# A nanobody against the putative septation protein SpoVG

Target, SpoVG from Acholeplasmataceae: MKVTDVKIRKINGESRLRGVASIAFDDCFVVNDIRIIEGEKGIFIAMPSRKTTKGTFRDIAHPVNTETRQVIEESILTKYQDVLNNPVEDKPEQEN

Starting nanobody (both chains numbered sequentially): EVQLVESGGGLVQAGGSLRLSCVASGIDVSKNKMAWYRQPPGNERDWVATILRKVILYADSVKGRFTVSRDNAKNTLYLQMNSLEPEDTATYYCWDGDNEIWGQGTLVTVSS

Predicted complex (target, then binder):
Amino acid sequence: MKVTDVKIRKINGESRLRGVASIAFDDCFVVNDIRIIEGEKGIFIAMPSRKTTKGTFRDIAHPVNTETRQVIEESILTKYQDVLNNPVEDKPEQEN
Amino acid sequence: EVQLVESGGGLVQAGGSLRLSCVASGIDVSKNKMAWYRQPPGNERDWVATILRKVILYADSVKGRFTVSRDNAKNTLYLQMNSLEPEDTATYYCWDGDNEIWGQGTLVTVSS
Repeated sequence: MKVTDVKIRKINGESRLRGVASIAFDDCFVVNDIRIIEGEKGIFIAMPSRKTTKGTFRDIAHPVNTETRQVIEESILTKYQDVLNNPVEDKPEQEN
Repeated sequence: EVQLVESGGGLVQAGGSLRLSCVASGIDVSKNKMAWYRQPPGNERDWVATILRKVILYADSVKGRFTVSRDNAKNTLYLQMNSLEPEDTATYYCWDGDNEIWGQGTLVTVSS
């Protein structure tokens, strides 16, 4: 399973929410509403969740092992870094 | 087995520079999610920067002045702090996010 696309909408403001991400796997499966959060434990991603009838939150999609969590987090944070470094527009001929 | 040891803190004048080191054992700093935090006197611990493989992200308050790097051969994480301000006075901590382990911290005092 490999990440084939990442899209980010940057959130400006004073809240802990820094962005909302979508991630595509193998060009065939997308997870939306992944949040990029700056909190007491640094910058991290939070998987999309739903409020239960008991008022708690349950993830509707999540990695089940550390390696997969790191892949997802690295992919999203890489794109987030690119968005921060190119806030107005992408530089289509600039390579890393 | 995992241990993080910070060093390099001290007293420095405003506008000065300081380089902090975090020597790690029991982990590989090139693979783990690593971070720098700081705790100003009487305040909560604040995020400073994160490094995860090739990704480096900074808090807005230090962007442009602080640089994270690592030396994989020495298994060491660095924080280069330039253009220091009195507001940067804090105990600086190294953090391994994969194991949730903190170092002991190193005190940085920036005087006017």

All structures and effects described here came from computed predictions of the interface, and none was measured.

## CDR2 and the target's helical surface

The first candidate, L57→G in CDR2, was predicted to bind more weakly than the starting design, which served as the template. L57 had rested against target I43, L77, Y80 and Q81, and the glycine variant could not be placed with confidence. Removing the side chain probably left this largely hydrophobic patch uncovered.

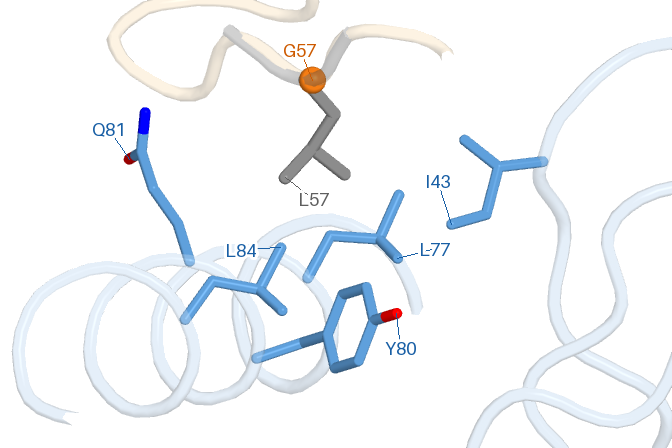
L57→G overlaid on the template's pose near target I43, L77, Y80 and Q81, with the old side chain gray, the new residue orange and target residues blue. Only one of the repeated predictions is pictured each time, with dashes for its possible hydrogen bonds; only those that persist from model to model count as bonds in the text.

Predicted affinity stayed level for I56→Y, one position earlier. Both residues hydrogen-bonded to target Q81 through their backbone, so the aromatic ring apparently had little to add.

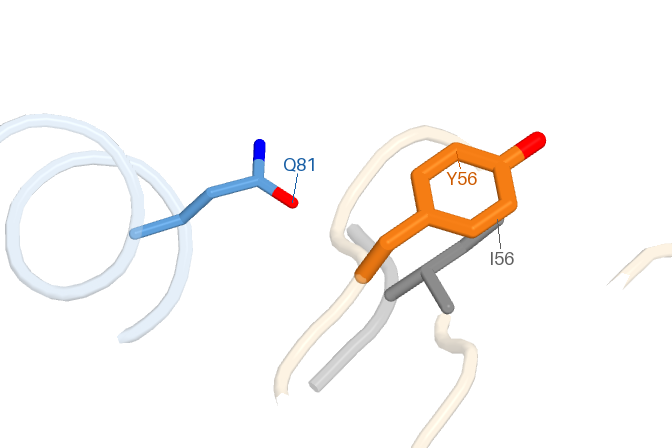
I56→Y beside target Q81.

With L52→G, also in CDR2, the binder appeared in the model to hold the target less tightly. L52 had lain against the helix residues E73 and E74 of the target, and no reliable pose emerged without it. Glycine may have cost both packing and loop rigidity.

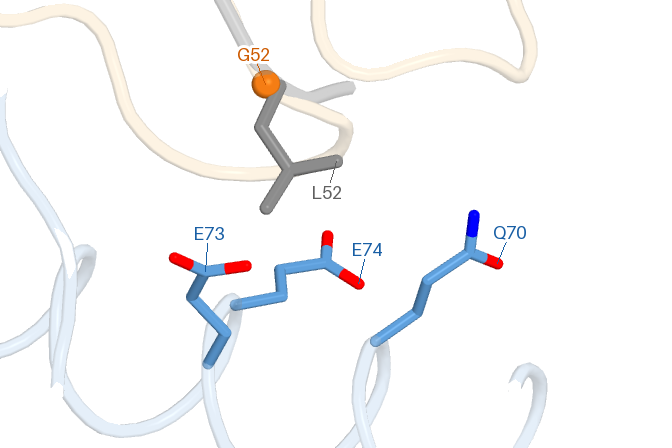
L52→G overlaid on the template's pose near target Q70, E73 and E74.

The candidate carrying I56→L was predicted to bind as strongly as the template. The backbone hydrogen bond to target Q81 survived, suggesting that side-chain branching mattered little here.

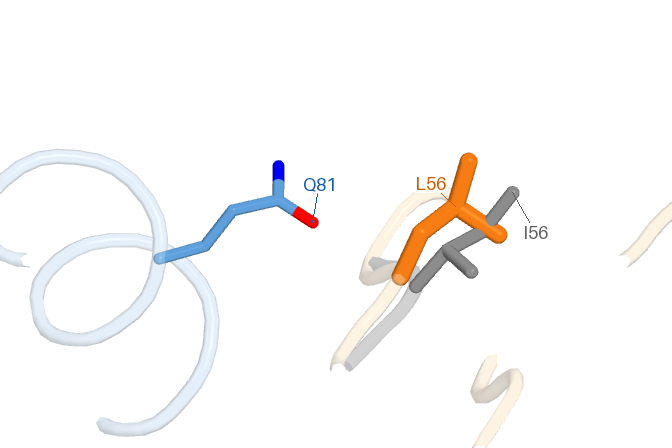
I56→L beside target Q81.

Computed affinity fell for V55→T. This CDR2 valine had nestled against target L77, T78 and Q81, whereas the variant's placement was uncertain. Threonine has nearly the same shape but swaps a methyl for a hydroxyl, which was probably costly to bury there.

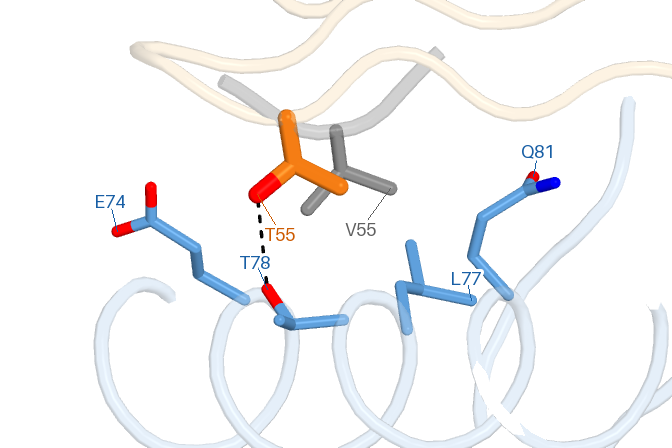
V55→T near target E74, L77, T78 and Q81.

## CDR1 and CDR3 at the margins

With M34→L in CDR1, modelled binding was about as tight as before. Neither residue made lasting contact with the target. Elsewhere, binder D98 gained a salt bridge to target R69 and binder V55 lost its contact with target Q81, with no evident net effect.

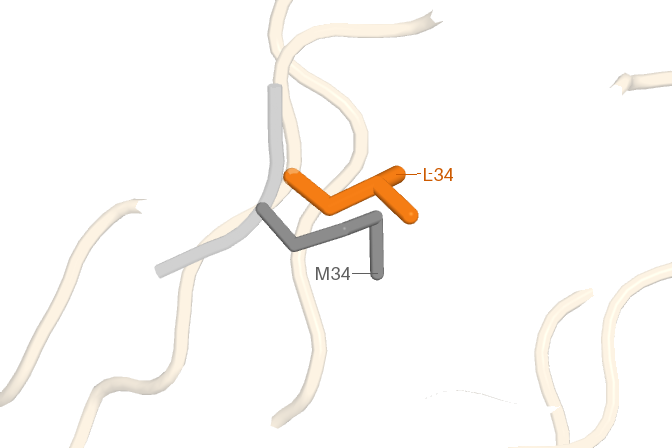
M34→L, with no target residue close enough to be drawn.

The CDR3 substitution W95→D was predicted to bind more weakly than the template. W95 had only grazed target K41, yet the variant had no dependable pose, even though aspartate could in principle pair with lysine. So slight a contact did not explain the loss; the tryptophan may have supported the nanobody's own structure.

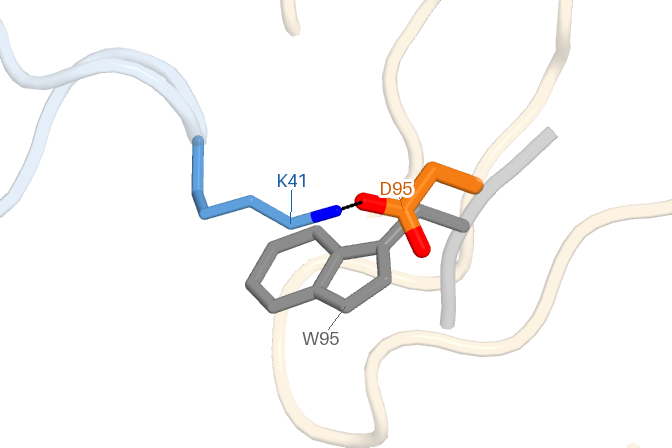
W95→D near target K41.

## Around target E73, E74 and Q81

Predicted affinity dropped for L52→Y. Leucine's fit against target E73 and E74 gave way to an uncertain pose. Taken with the glycine result, this suggested a space that needed filling but did not suit a bulky ring.

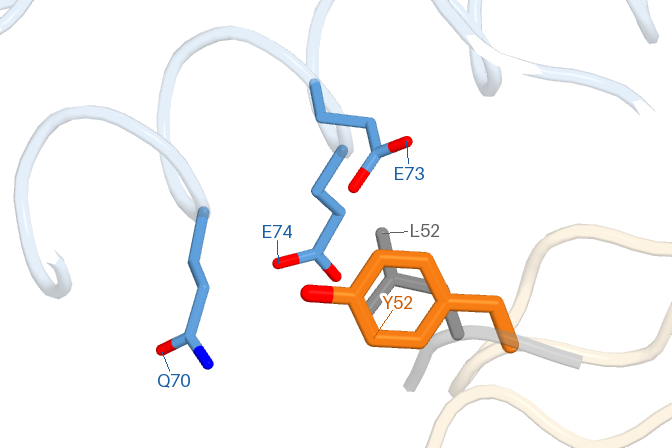
L52→Y near target Q70, E73 and E74.

With L52→I, the modelled binder also held the target less tightly, and it could not be positioned reliably. Isoleucine matches leucine in size and hydrophobicity but branches closer to the backbone. All three replacements thus pointed to a need for leucine's particular shape against target E73 and E74.

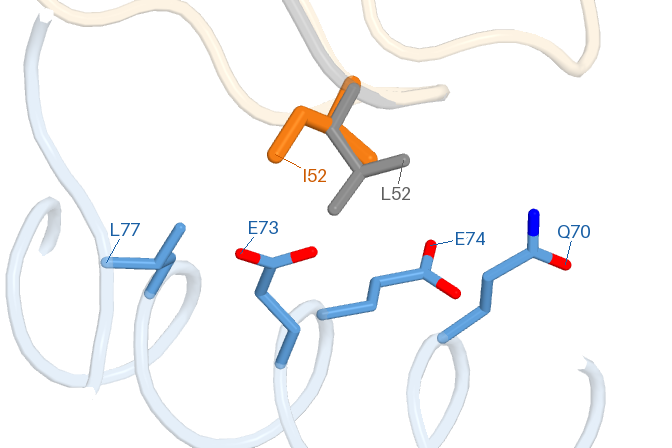
L52→I near target Q70, E73, E74 and L77.

The candidate with K33→H in CDR1 was expected to bind more weakly than the template. K33 had packed against target E73, formed a salt bridge with it and hydrogen-bonded to the backbone of target I43. Histidine gave no trustworthy pose, plausibly because it is shorter and mostly uncharged.

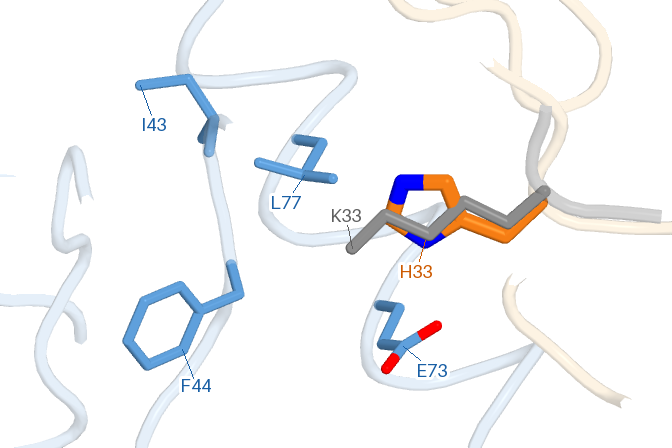
K33→H near target I43, F44, E73 and L77.

Computed affinity declined for I56→P. The template's backbone hydrogen bond to target Q81 could not be confirmed, as the variant's pose was unreliable. Unlike tyrosine and leucine, proline lacks an amide hydrogen and restricts the backbone, and either property could have disturbed that bond.

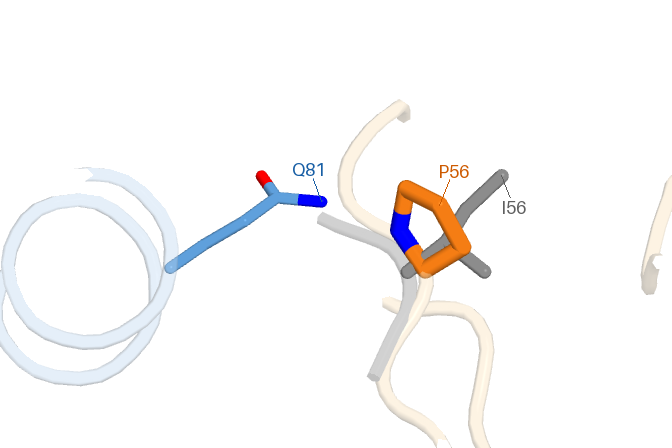
I56→P overlaid on the template's pose beside target Q81.

With K33→F, binding appeared less tight in the prediction, and again no pose was convincing. Phenylalanine can neither pair with the charge of target E73 nor donate a hydrogen bond to the I43 backbone. Both ring substitutions suggested that this site depended on lysine's reach and positive tip.

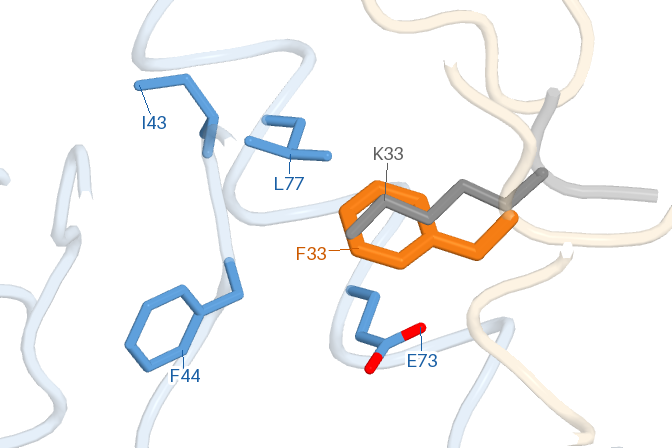
K33→F near target I43, F44, E73 and L77.

## CDR3 at target Q70

The D98→T candidate was predicted to bind more strongly than the template. D98 had hydrogen-bonded to target Q70, while threonine only brushed T66 and Q70. However, binder K31 gained a backbone hydrogen bond to Q70, and binder L52 now packed against it. Removing a negative charge near an acidic helix may have let these loops settle closer. This candidate became the template.

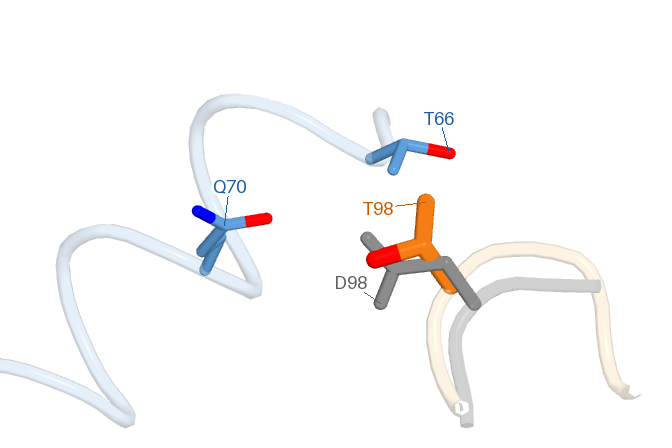
D98→T near target T66 and Q70.

## The patch around target I43 and Y80

Predicted affinity rose for L57→F. In the current template, leucine touched target I43, Y80 and Q81, and phenylalanine reached L77 as well, probably covering the patch more fully. In the framework, W47 gained a contact with target K41 as Y37 lost one, and D60 came near the like-charged target E38. The substitution was carried forward alongside T98.

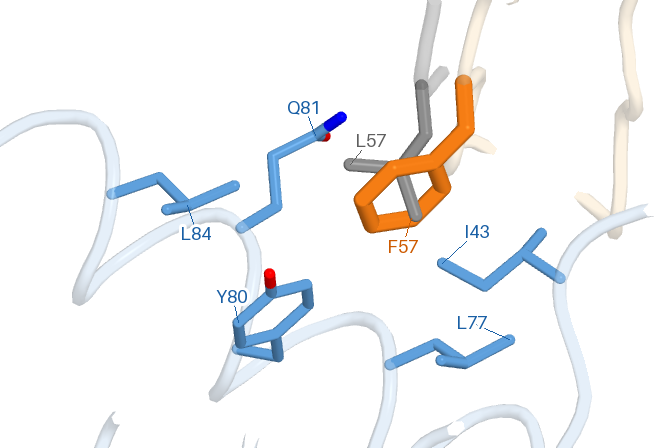
L57→F near target I43, L77, Y80, Q81 and L84.

With F57→V, the binder was modelled as holding less tightly than this new template. Valine scarcely reached target I43, L77 and Q81, and lost Y80. Binder W47 left target K41, and binder D60 moved away from target E38. New contacts from binder R53 to target Q70, and from binder K54 and V55 to target E74, apparently did not compensate. The series at position 57 was consistent with a need for hydrophobic bulk, and F57 stayed.

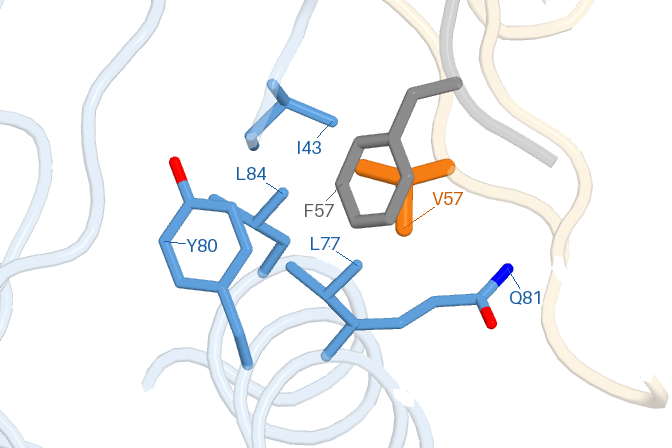
F57→V near target I43, L77, Y80, Q81 and L84.

## The loops along target Q70, E74 and Q81

The CDR2 candidate R53→I was predicted to bind more strongly than the template. Arginine's salt bridge with target E74 disappeared, but isoleucine still packed against E74, and the backbones of binder residues 53 and 54 both formed hydrogen bonds to it. Binder L52 also gained contact with target L77, and Y37 regained target K41. A closer fit of the loop may have outweighed the lost charge pair. I53 joined the template.

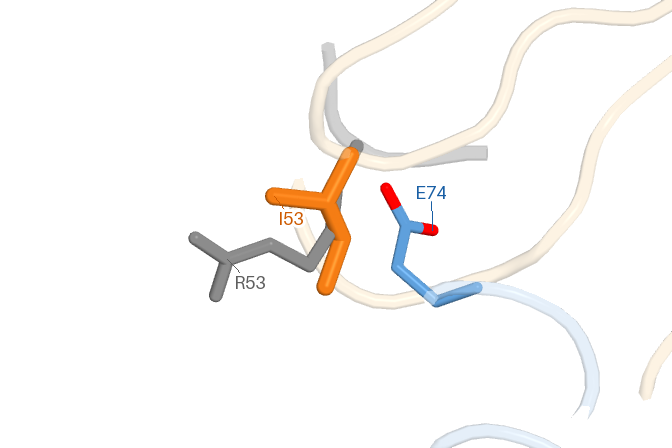
R53→I beside target E74.

Computed affinity was essentially unchanged for N32→H in CDR1. Asparagine and histidine each made only glancing contact with target Q70, so the position probably contributed little. The template kept N32.

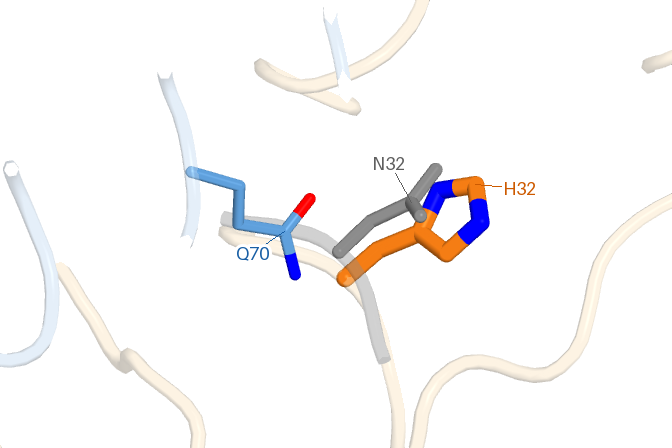
N32→H near target Q70.

With I56→K, predicted binding was about as tight as the template's. The backbone hydrogen bond to target Q81 persisted, and the positive charge found no partner on the target.

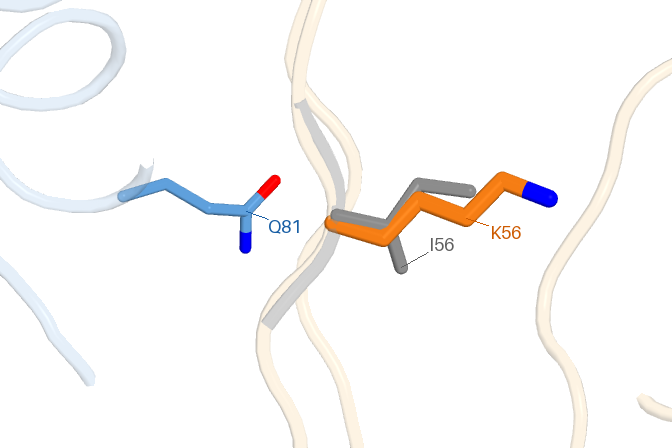
I56→K beside target Q81.

The I56→V candidate was likewise expected to bind about as strongly as the template. It kept the backbone bond to target Q81, although binder Y37 no longer packed against target K41. As with the other non-proline residues here, the main chain seemed to do the work, and I56 was retained.

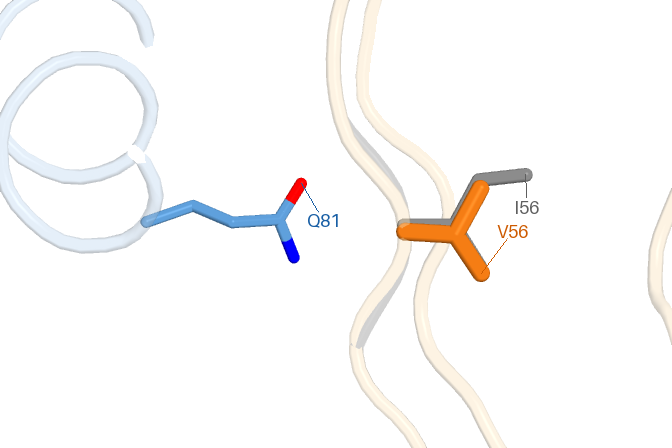
I56→V beside target Q81.

## The resulting design

The best design combined D98→T, L57→F and R53→I. It was predicted to bind far more strongly than the starting nanobody, with moderate confidence in the modelled interface.

Its sequence: EVQLVESGGGLVQAGGSLRLSCVASGIDVSKNKMAWYRQPPGNERDWVATILIKVIFYADSVKGRFTVSRDNAKNTLYLQMNSLEPEDTATYYCWDGTNEIWGQGTLVTVSS

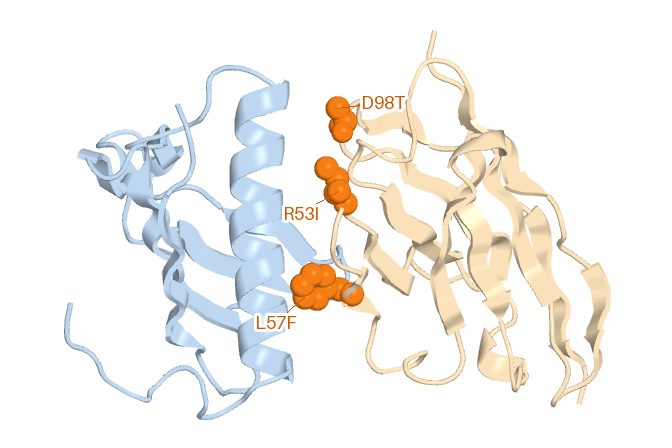
The final complex, with the target pale blue, the binder pale orange and the side chains that differ from the start as orange spheres.

## What the target wanted from a binder

The predictions favored an interface carried mainly by CDR2, lying along the target's helical surface from E74 to Q81. Binder position 57 did best with a large hydrophobic ring covering target I43, L77, Y80 and Q81. Position 52 preferred leucine, which ended up against target E74 and L77, and position 55 preferred nonpolar valine to threonine beside target T78 and Q81. At position 53, isoleucine with backbone hydrogen bonds to target E74 outperformed arginine with a salt bridge. Position 56 accepted varied side chains that preserved its backbone bond to target Q81.

Outside CDR2, the predictions favored K33, linking target E73 to the I43 backbone, and neutral threonine over aspartate at position 98, which in the final model both packed against and hydrogen-bonded to target Q70. Framework Y37 and W47 rested on the target's E38 to I43 stretch, though neither was varied. Binder E44 and D60 remained near like charges on target E40 and E38, at an untested cost.

The substitutions to avoid, by these predictions, were glycine or valine at 57, glycine, tyrosine or isoleucine at 52, threonine at 55, proline at 56, histidine or phenylalanine at 33, and aspartate in place of W95.